Side-chain changes in a nanobody against FlgB

The target is the flagellar basal body rod protein FlgB from Rhodanobacteraceae: MDITTEAVRVGLGMAQAQAWAASANIAGVDVPGAKVYRTDFSEALNALDAASRDVAGAGKALSGMSYERITDGIEKDPSRSADQVRLDDQVAQLNIANTTYRTLINGLSRHYALMQLAIKGE

The starting nanobody, numbered sequentially along its chain: EVQLVESGGGVVQPGGSLRLSCVASRIISSTDPKAWYRQTPGNQRDWLATIFSGGNAMYADSVKGRFTVSRDNAKNTVYLQMNSLRPEDTALYYCRDIVDNYWGQGTLVTVSS

Co-folded model of the target and the binder:
């Protein structure tokens, strides 16, 4: 895969994981004892940043950022209880994640269409 | 206590198909993301696929196009449909609840001619 496709793949993984975590927090906001979740995408963001800077080895780092490593960033947050969850923040995070996911899917489809056109028109 | 139970493993010829099931106990949220892994002797567990509550799934390159993960949230069950099986797919297959990090005990798949 080219580096653009890999970057979109990583972004899709982060968006899906964030949407899930926000949805879970929203569902638990009025539930006593509900778990609160957070996401840590430090590794994925570092790989994407390296790719955007055209750093040597950035493509390998990005290819090594599997969906498993991205979803391992979903964590329970024992430092917060459900009554400390800000519903408006979680709804905003969910909306951002869903918009990001749709934008990346559309961008990937356009990328493949341009690649197919280039192959045909050699 | 066992919180995830895999089943459906067995012996199959190359090119064959199998469907694995993973039933989660009621203490595991039916909306938690679930994942499938496999392990051969002497090696680390290899991630295969993850599925979110809405049915969106992600796959490792090694199985993409051959394996399909699905879920039935009402039954708290996740499935792995394995097609076009190869001898290198021979392994112990595990189900994992990502959020609470529960693992099943595994179901053995053997692909041999």
């Amino acid at each position: 895969m080219d580096i653009t496709t890999e970057a979109v793949r990583v972004g899709l993984g982060m968006a899906q994981a964030q949407a899930w975590a926000a949805s879970a927090n929203i569902a638990g906001v009025d539930v006593p004892g509900a778990k609160v979740y957070r996401t840590d995408f430090s590794e994925a963001l570092n790989a994407l940043d390296a790719a955007s800077r055209d750093v040597a080895g950035a493509g390998k780092a990005l290819s090594g950022m599997s969906y498993e490593r991205i979803t391992d960033g979903i964590e329970k947050d024992p430092s917060r209880s459900a009554d400390q969850v800000r519903l408006d923040d979680q709804v905003a995070q969910l909306n951002i994640a869903n918009t990001t996911y749709r934008t990346l899917i559309n961008g990937l489809s356009r990328h493949y269409a341009l690649m197919q056109l280039a192959i045909k028109g050699e | 206590e066992v919180q995830l139970v895999e089943s459906g493993g067995g012996v199959v010829q190359p090119g064959g198909s199998l469907r694995l099931s993973c039933v989660a106990s009621r203490i595991i949220s039916s909306t938690d993301p679930k994942a499938w892994y496999r392990q051969t002797p002497g090696n680390q567990r290899d991630w295969l696929a993850t599925i979110f509550s809405g049915g969106n799934a992600m796959y490792a390159d090694s199985v993409k196009g051959r394996f399909t993960v699905s879920r039935d949230n009402a039954k708290n069950t996740v499935y792995l449909q394995m097609n076009s099986l190869r001898p290198e797919d021979t392994a112990l297959y595990y189900c994992r609840d990502i959020v609470d990090n529960y693992w099943g005990q595994g179901t053995l798949v053997t692909v041999s001619s």

Every structure and outcome here is a model's prediction, and none comes from an experiment.

Trial 1 applies Met58→Tyr + Asn101→Asp to the starting design, the initial reference. Met58, in the binder's CDR2, rests against target Gly13, Gln16 and Tyr67, while Asn101 in CDR3 has no lasting contact. Computed binding goes up sharply, and the variant becomes the reference. Tyr58 packs on Gln16 and Tyr67 and hydrogen-bonds to Gln16 and target Tyr101, and binder Val99 gains contact with target Ile74. Asp101 remains unengaged. A ring with a polar tip plausibly suits this partly aromatic, partly polar patch, though the mutations are not tested separately.

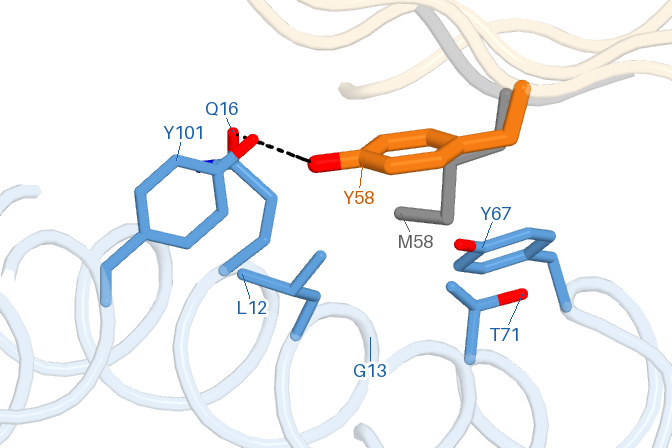
Met58→Tyr near target Gln16, Tyr67 and Tyr101, with the old side chain gray, the new one orange and target residues blue. Each close-up shows one of several predicted models, with close polar atoms joined by dashes; the text follows the consensus of the predictions, so the two can differ.

Trial 2 is Phe52→Tyr + Tyr58→Phe, adding one hydroxyl to CDR2 and removing another. Phe52 lies against target Gln16, Ala17, Trp20 and Thr71, and Tyr58 has the contacts just described. The variant is superior by the score and becomes the reference. Tyr52 keeps the packing on Gln16, Ala17 and Trp20 and hydrogen-bonds to Thr71, which binder Ile98 now also touches. Phe58 keeps its packing but loses the hydrogen bonds. The gains around Thr71 may outweigh that loss.

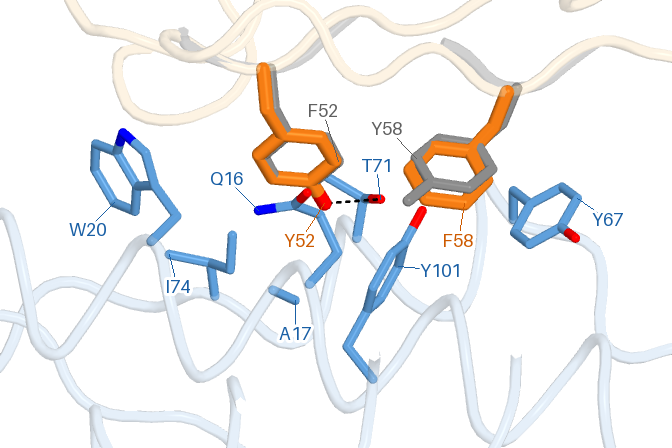
Phe52→Tyr + Tyr58→Phe with target Gln16, Trp20, Tyr67 and Thr71.

Trial 3 makes Tyr52→Ser + Phe58→Tyr. Tyr52 covers target Gln16, Ala17 and Trp20 and bonds to Thr71, while Phe58 packs on Gln16 and Tyr67. The pair is predicted to weaken binding greatly, so the reference stays. The model cannot place this variant reliably. Since Tyr58 was well accommodated earlier, suspicion falls on serine, which has a hydroxyl but lacks the ring's reach and surface.

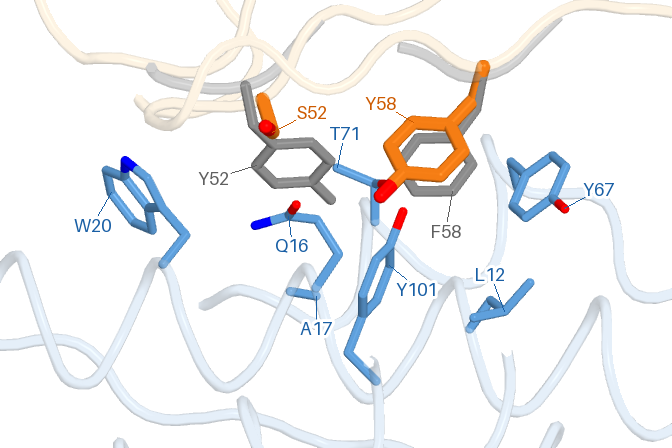
Tyr52→Ser + Phe58→Tyr laid onto the reference pose, near target Gln16, Trp20 and Tyr67.

Trial 4 turns to CDR1 with Thr31→Leu + Pro33→Leu. Thr31 makes a backbone hydrogen bond to target Trp20, and Pro33 packs on the same residue. Computed binding goes down steeply, and neither mutation is kept. No dependable pose emerges. Leucine could in principle retain a backbone bond, but added bulk and the loss of proline's rigidity may reshape the loop beside Trp20.

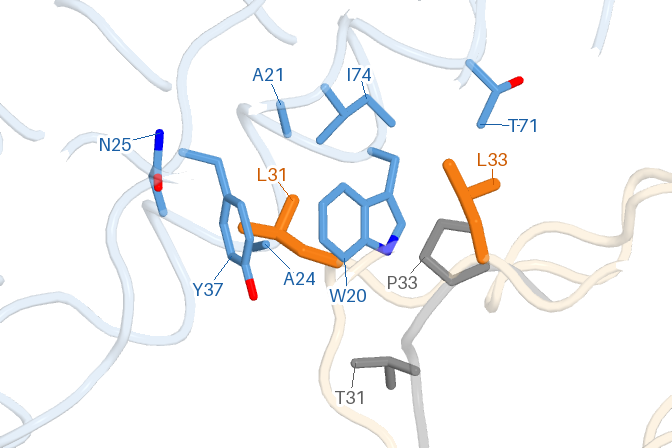
Thr31→Leu + Pro33→Leu laid onto the reference pose, near target Trp20, Ala24 and Tyr37.

Trial 5 tests Phe58→Asn + Asp100→Asn. Phe58 packs on target Gln16 and Tyr67, and Asp100 in CDR3 forms salt bridges with target Lys35 and Lys76. The result is far inferior by the score and is set aside. The binder shifts on the target, with Asn58 touching only Tyr67 and Asn100 holding no steady contact. Asparagine resembles aspartate in shape but is neutral, so lost attraction to the lysines probably compounds the lost ring.

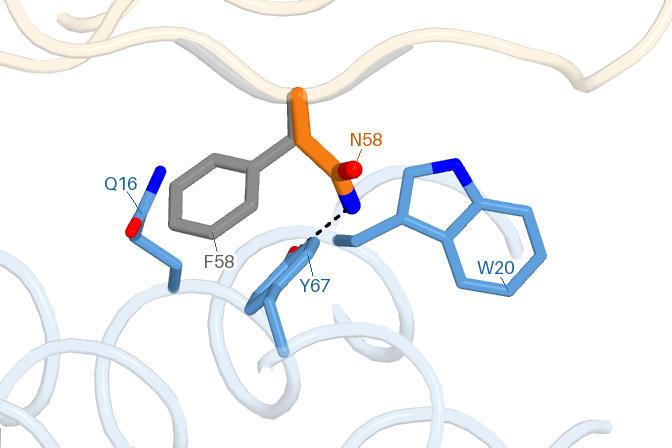
Phe58→Asn with target Gln16, Trp20 and Tyr67, the old binder laid onto the new pose.

Trial 6 combines Asp32→Tyr + Tyr52→His. Asp32 in CDR1 only grazes target Trp20 and Tyr37, whereas Tyr52 sits against Gln16, Ala17 and Trp20 and bonds to Thr71. A large drop in computed binding leaves the reference in place. The variant's placement is uncertain. Histidine's smaller, more polar ring may cover the patch poorly, or the bulky Tyr32 may crowd CDR1.

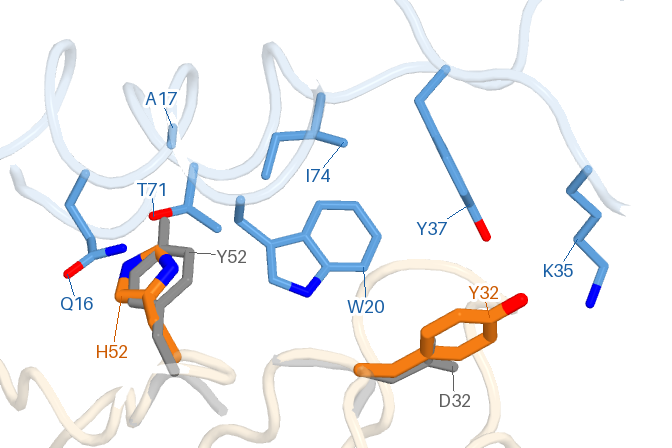
Asp32→Tyr + Tyr52→His laid onto the reference pose, near target Trp20, Tyr37 and Thr71.

In trial 7, Tyr52→Leu + Asp100→Gln replaces the ring beside target Trp20 and Thr71 and the acid paired with target Lys35 and Lys76. Predicted binding is much weaker, and the variant is dropped. There is no trustworthy pose to inspect. Leucine is hydrophobic but neither flat nor able to hydrogen-bond through its side chain, and glutamine has no charge, so either could be responsible.

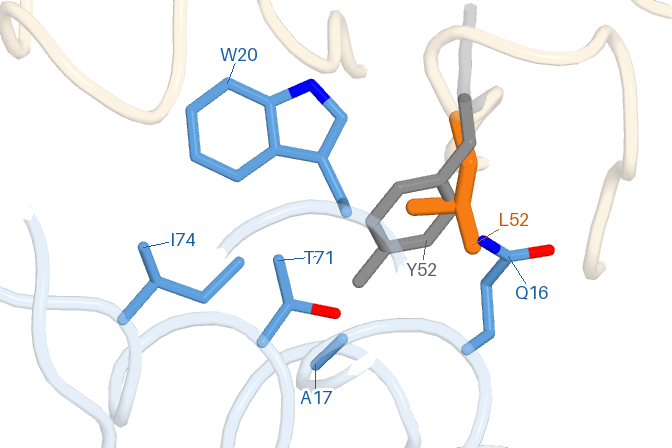
Tyr52→Leu laid onto the reference pose, near target Gln16, Trp20 and Thr71.

Trial 8, Tyr52→Lys + Phe58→Leu, changes the CDR2 rings that share target Gln16, with Tyr52 extending to Trp20 and Phe58 to Tyr67. By the score, the variant is markedly inferior, and the reference holds. The model settles on no binding arrangement. Lysine would put a flexible, charged chain against an uncharged patch, and leucine would offer Tyr67 less flat surface.

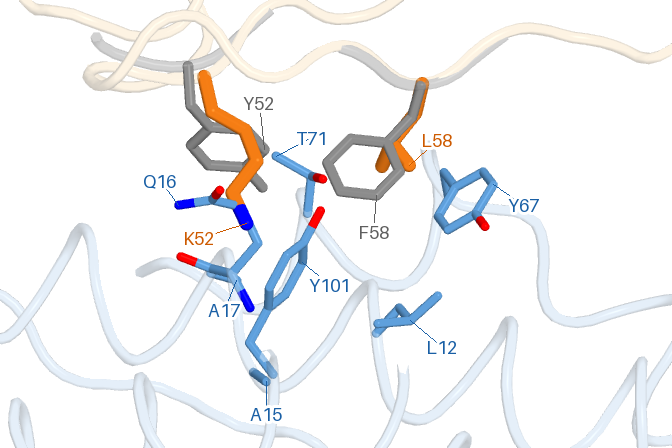
Tyr52→Lys + Phe58→Leu laid onto the reference pose, near target Gln16, Tyr67 and Thr71.

Trial 9 introduces Ser53→Val + Arg96→Tyr. Ser53 in CDR2 just brushes target Trp20, and Arg96 in CDR3 forms a salt bridge with target Asp72. These mutations are predicted to weaken binding substantially and are not retained. The pose becomes unreliable. Tyrosine cannot balance the charge of Asp72, which is the simpler explanation, although the branched Val53 may contribute.

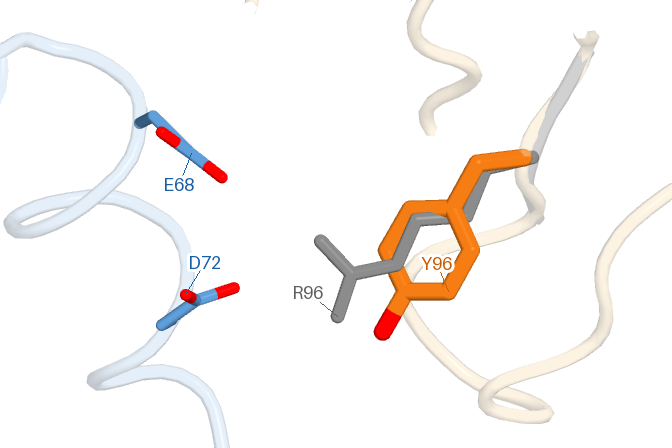
Arg96→Tyr laid onto the reference pose, near target Glu68 and Asp72.

Trial 10 is Asn56→His + Phe58→Ile, both in CDR2. In the reference, Asn56 hydrogen-bonds to target Gln16, and Phe58 packs on Gln16 and Tyr67. Computed binding goes down by a wide margin, and the reference is unchanged. No convincing complex is predicted. Histidine may not reproduce the amide's bonding geometry, and isoleucine suggests that hydrophobicity alone may not replace a ring.

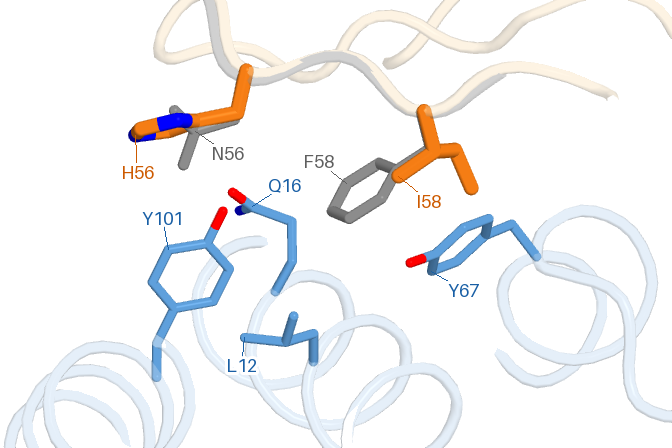
Asn56→His + Phe58→Ile laid onto the reference pose, near target Gln16 and Tyr67.

Trial 11 applies Phe58→Asp + Ile98→Asn. Phe58 leans on target Gln16 and Tyr67, and Ile98 in CDR3 on target Thr71. The variant proves far inferior by the score and is discarded. Its position on the target is unresolved. Both mutations exchange nonpolar packing surface for polar groups, which are costly to shield from water unless they find partners.

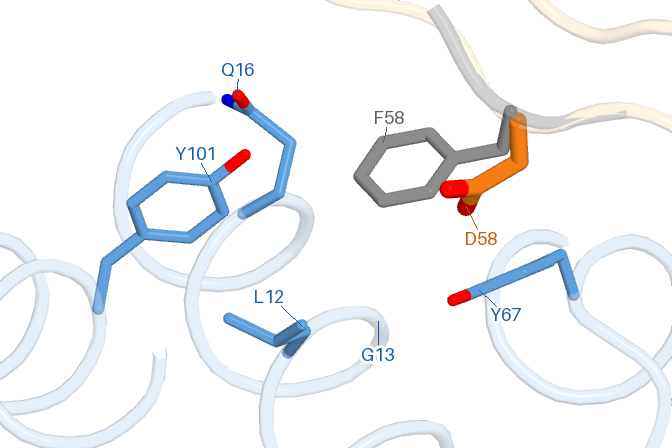
Phe58→Asp laid onto the reference pose, near target Gln16, Tyr67 and Tyr101.

Trial 12 makes Tyr52→Phe + Phe58→Gln. Tyr52 supplies the hydrogen bond to target Thr71 along with its packing, and Phe58 contacts Gln16 and Tyr67. Computed binding falls a long way, so the reference stands. Phe52 still packs on Gln16, Ala17, Trp20 and Thr71, but without the hydrogen bond. Gln58 touches only Tyr67, and binder Asn56 loses its bond to Gln16. Because Phe52 served in trial 1, the loosened hold on Gln16 probably accounts for much of the decline.

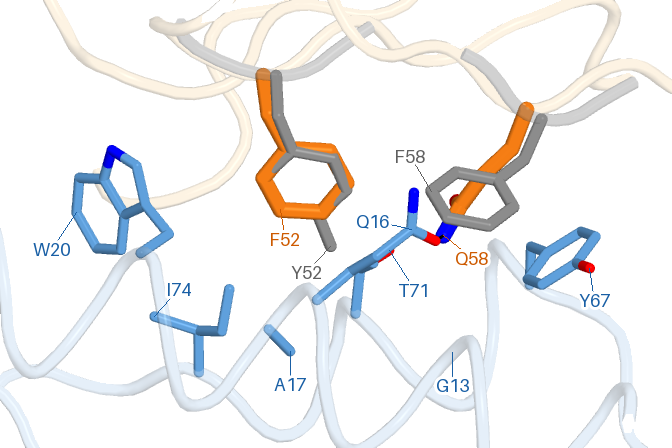
Tyr52→Phe + Phe58→Gln with target Gln16, Trp20, Tyr67 and Thr71.

Trial 13 tests Asp32→Ser + Pro33→His in CDR1. Asp32 lies at the margin of target Trp20 and Tyr37, and Pro33 rests on Trp20. The prediction is for much weaker binding, and neither mutation carries forward. The modelled placement is too doubtful to assign new contacts. As in trial 4, losing the compact proline may matter, although Asp32 could also help shape the loop.

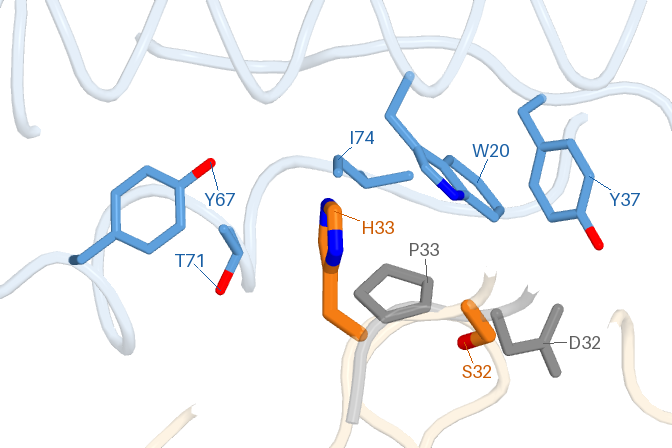
Asp32→Ser + Pro33→His with target Trp20, Tyr37 and Thr71.

Trial 14 pairs Tyr52→Arg + Arg96→Tyr. Tyr52 contacts target Gln16, Ala17, Trp20 and Thr71, while Arg96 pairs with target Asp72. The exchange is greatly inferior by the score, leaving the reference as it was. No reliable pose is found. Overall charge is preserved, but its location probably matters, since the arginine leaves an acidic partner for a neutral patch.

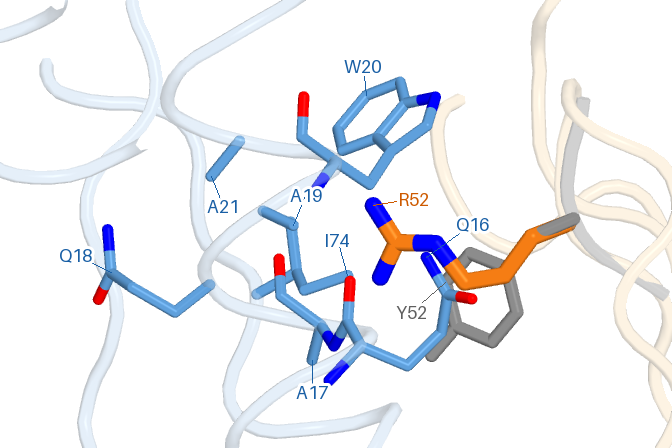
Tyr52→Arg laid onto the reference pose, near target Gln16, Ala17 and Trp20.

Trial 15 is Tyr52→Asn + Val99→His. Tyr52 meets target Trp20 and its neighbors from CDR2, and Val99 in CDR3 nestles against target Trp20, Tyr37 and Ile74. Computed binding goes down heavily, and the variant is not adopted. The model cannot dock it with confidence. Both replacements bring more polar side chains to Trp20, and histidine may also be too large for valine's place.

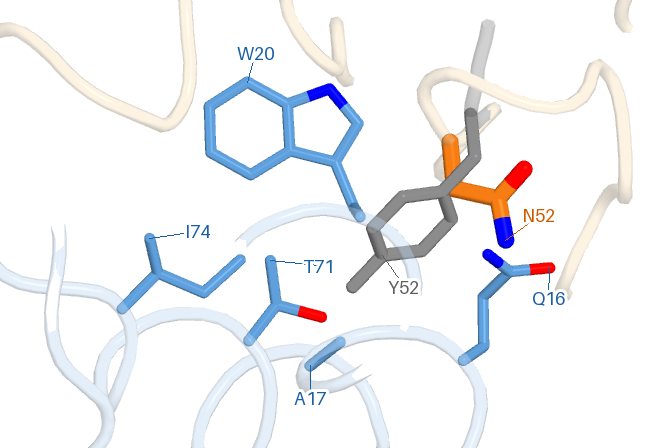
Tyr52→Asn laid onto the reference pose, near target Gln16, Trp20 and Thr71.

Trial 16 combines Ser53→Asp + Phe58→Tyr. Ser53 makes only glancing contact with target Trp20, and Phe58 packs on Gln16 and Tyr67. The pair is predicted to strengthen binding, and this variant becomes the reference. Tyr58 preserves the packing and restores the hydrogen bonds to target Gln16 and Tyr101, now with Tyr52 also present. Asp53 stays peripheral. The regained bonds are a likely reason, though an effect of the added charge cannot be excluded.

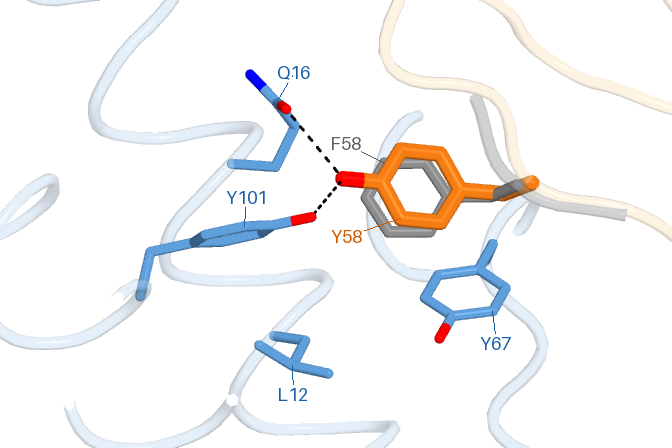
Phe58→Tyr with target Gln16, Tyr67 and Tyr101.

Trial 17 applies Thr31→Leu + Asp100→Ser to this new reference. Thr31 bonds through its backbone to target Trp20, and Asp100 bridges target Lys35 and Lys76. The variant is strongly inferior by the score and is set aside. It has no well-defined pose. Serine cannot form salt bridges, in keeping with the other neutral replacements at 100, but Leu31 also appeared in trial 4 and may share the blame.

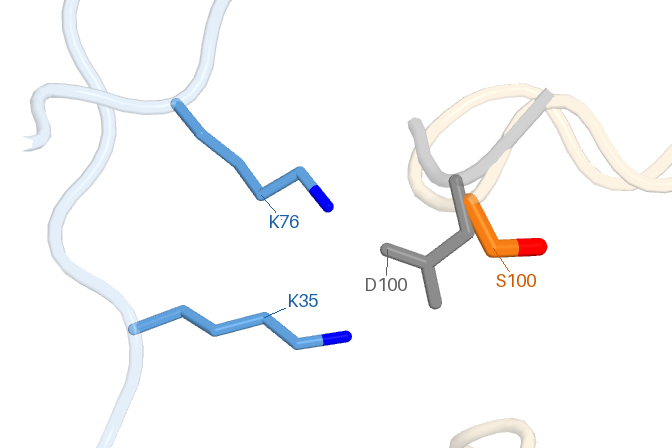
Asp100→Ser laid onto the reference pose, near target Lys35 and Lys76.

Trial 18 makes Tyr58→Gly + Val99→Ile. Tyr58 packs on target Gln16 and Tyr67 and bonds to Gln16 and Tyr101, while Val99 touches target Trp20, Tyr37 and Ile74. Predicted binding weakens considerably, and the reference remains. Gly58 scarcely reaches Tyr67, and Ile99 keeps Trp20 and Tyr37 but loses Ile74. Binder Pro33 now touches Thr71, and binder Thr50 and Tyr52 touch Tyr67. These additions apparently cannot make up for the losses, of which the whole side chain at 58 seems the larger.

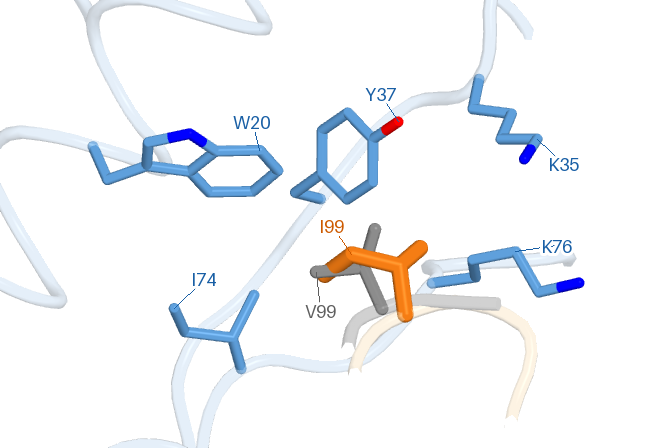
Val99→Ile with target Trp20, Tyr37 and Ile74.

Trial 19 tests Pro33→Ile + Arg96→Val. Pro33 packs on target Trp20, and Arg96 forms the salt bridge to target Asp72. Computed binding goes down sharply, and the mutations are not kept. The complex is again poorly defined. Valine has neither arginine's reach nor its charge, and isoleucine lacks proline's backbone constraint, so either may contribute.

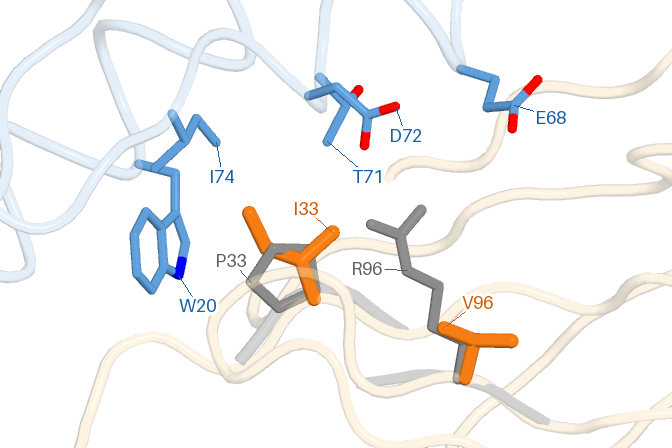
Pro33→Ile + Arg96→Val laid onto the reference pose, near target Trp20, Glu68 and Asp72.

The best design overall is that of trial 16, carrying Phe52→Tyr + Ser53→Asp + Met58→Tyr + Asn101→Asp relative to the start. It is far superior to the start by the score, and its interface is predicted with confidence.

Its sequence is: EVQLVESGGGVVQPGGSLRLSCVASRIISSTDPKAWYRQTPGNQRDWLATIYDGGNAYYADSVKGRFTVSRDNAKNTVYLQMNSLRPEDTALYYCRDIVDDYWGQGTLVTVSS

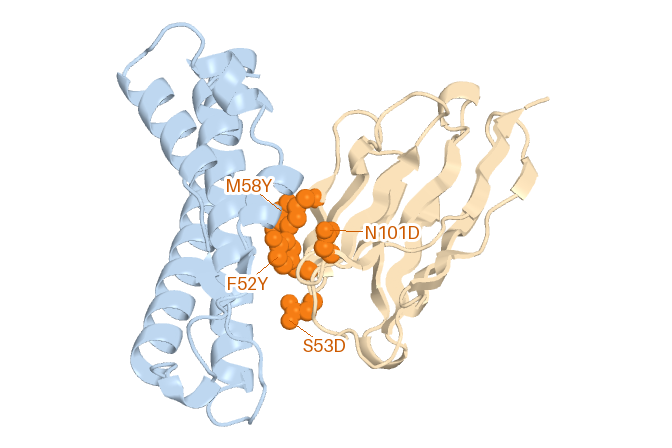
The whole final complex, target pale blue and binder pale orange, with side chains that differ from the start as orange spheres.

For this target, the predictions favor aromatic rings with polar tips in CDR2. Binder Tyr52 covers target Gln16, Ala17 and Trp20 and bonds to Thr71, while Tyr58 packs on Gln16 and Tyr67 and bonds to Gln16 and Tyr101. Phenylalanine is workable at either position, and the amide of binder Asn56 further secures Gln16.

Around target Trp20, the favored design keeps the backbone bond of Thr31 and the compact, nonpolar Pro33 and Val99, with Ile98 against nearby Thr71. It matches charges in CDR3, placing Arg96 at target Asp72 and Asp100 at target Lys35 and Lys76. Framework Tyr37 and Trp47, which were never varied, meet target Glu68, and Trp47 also packs on Tyr67.

The predictions argue against nonaromatic residues at 52 or 58, histidine at 52, replacing Pro33, and neutralizing Arg96 or Asp100. Because every trial changes a pair of residues, these preferences are inferences from recurring patterns.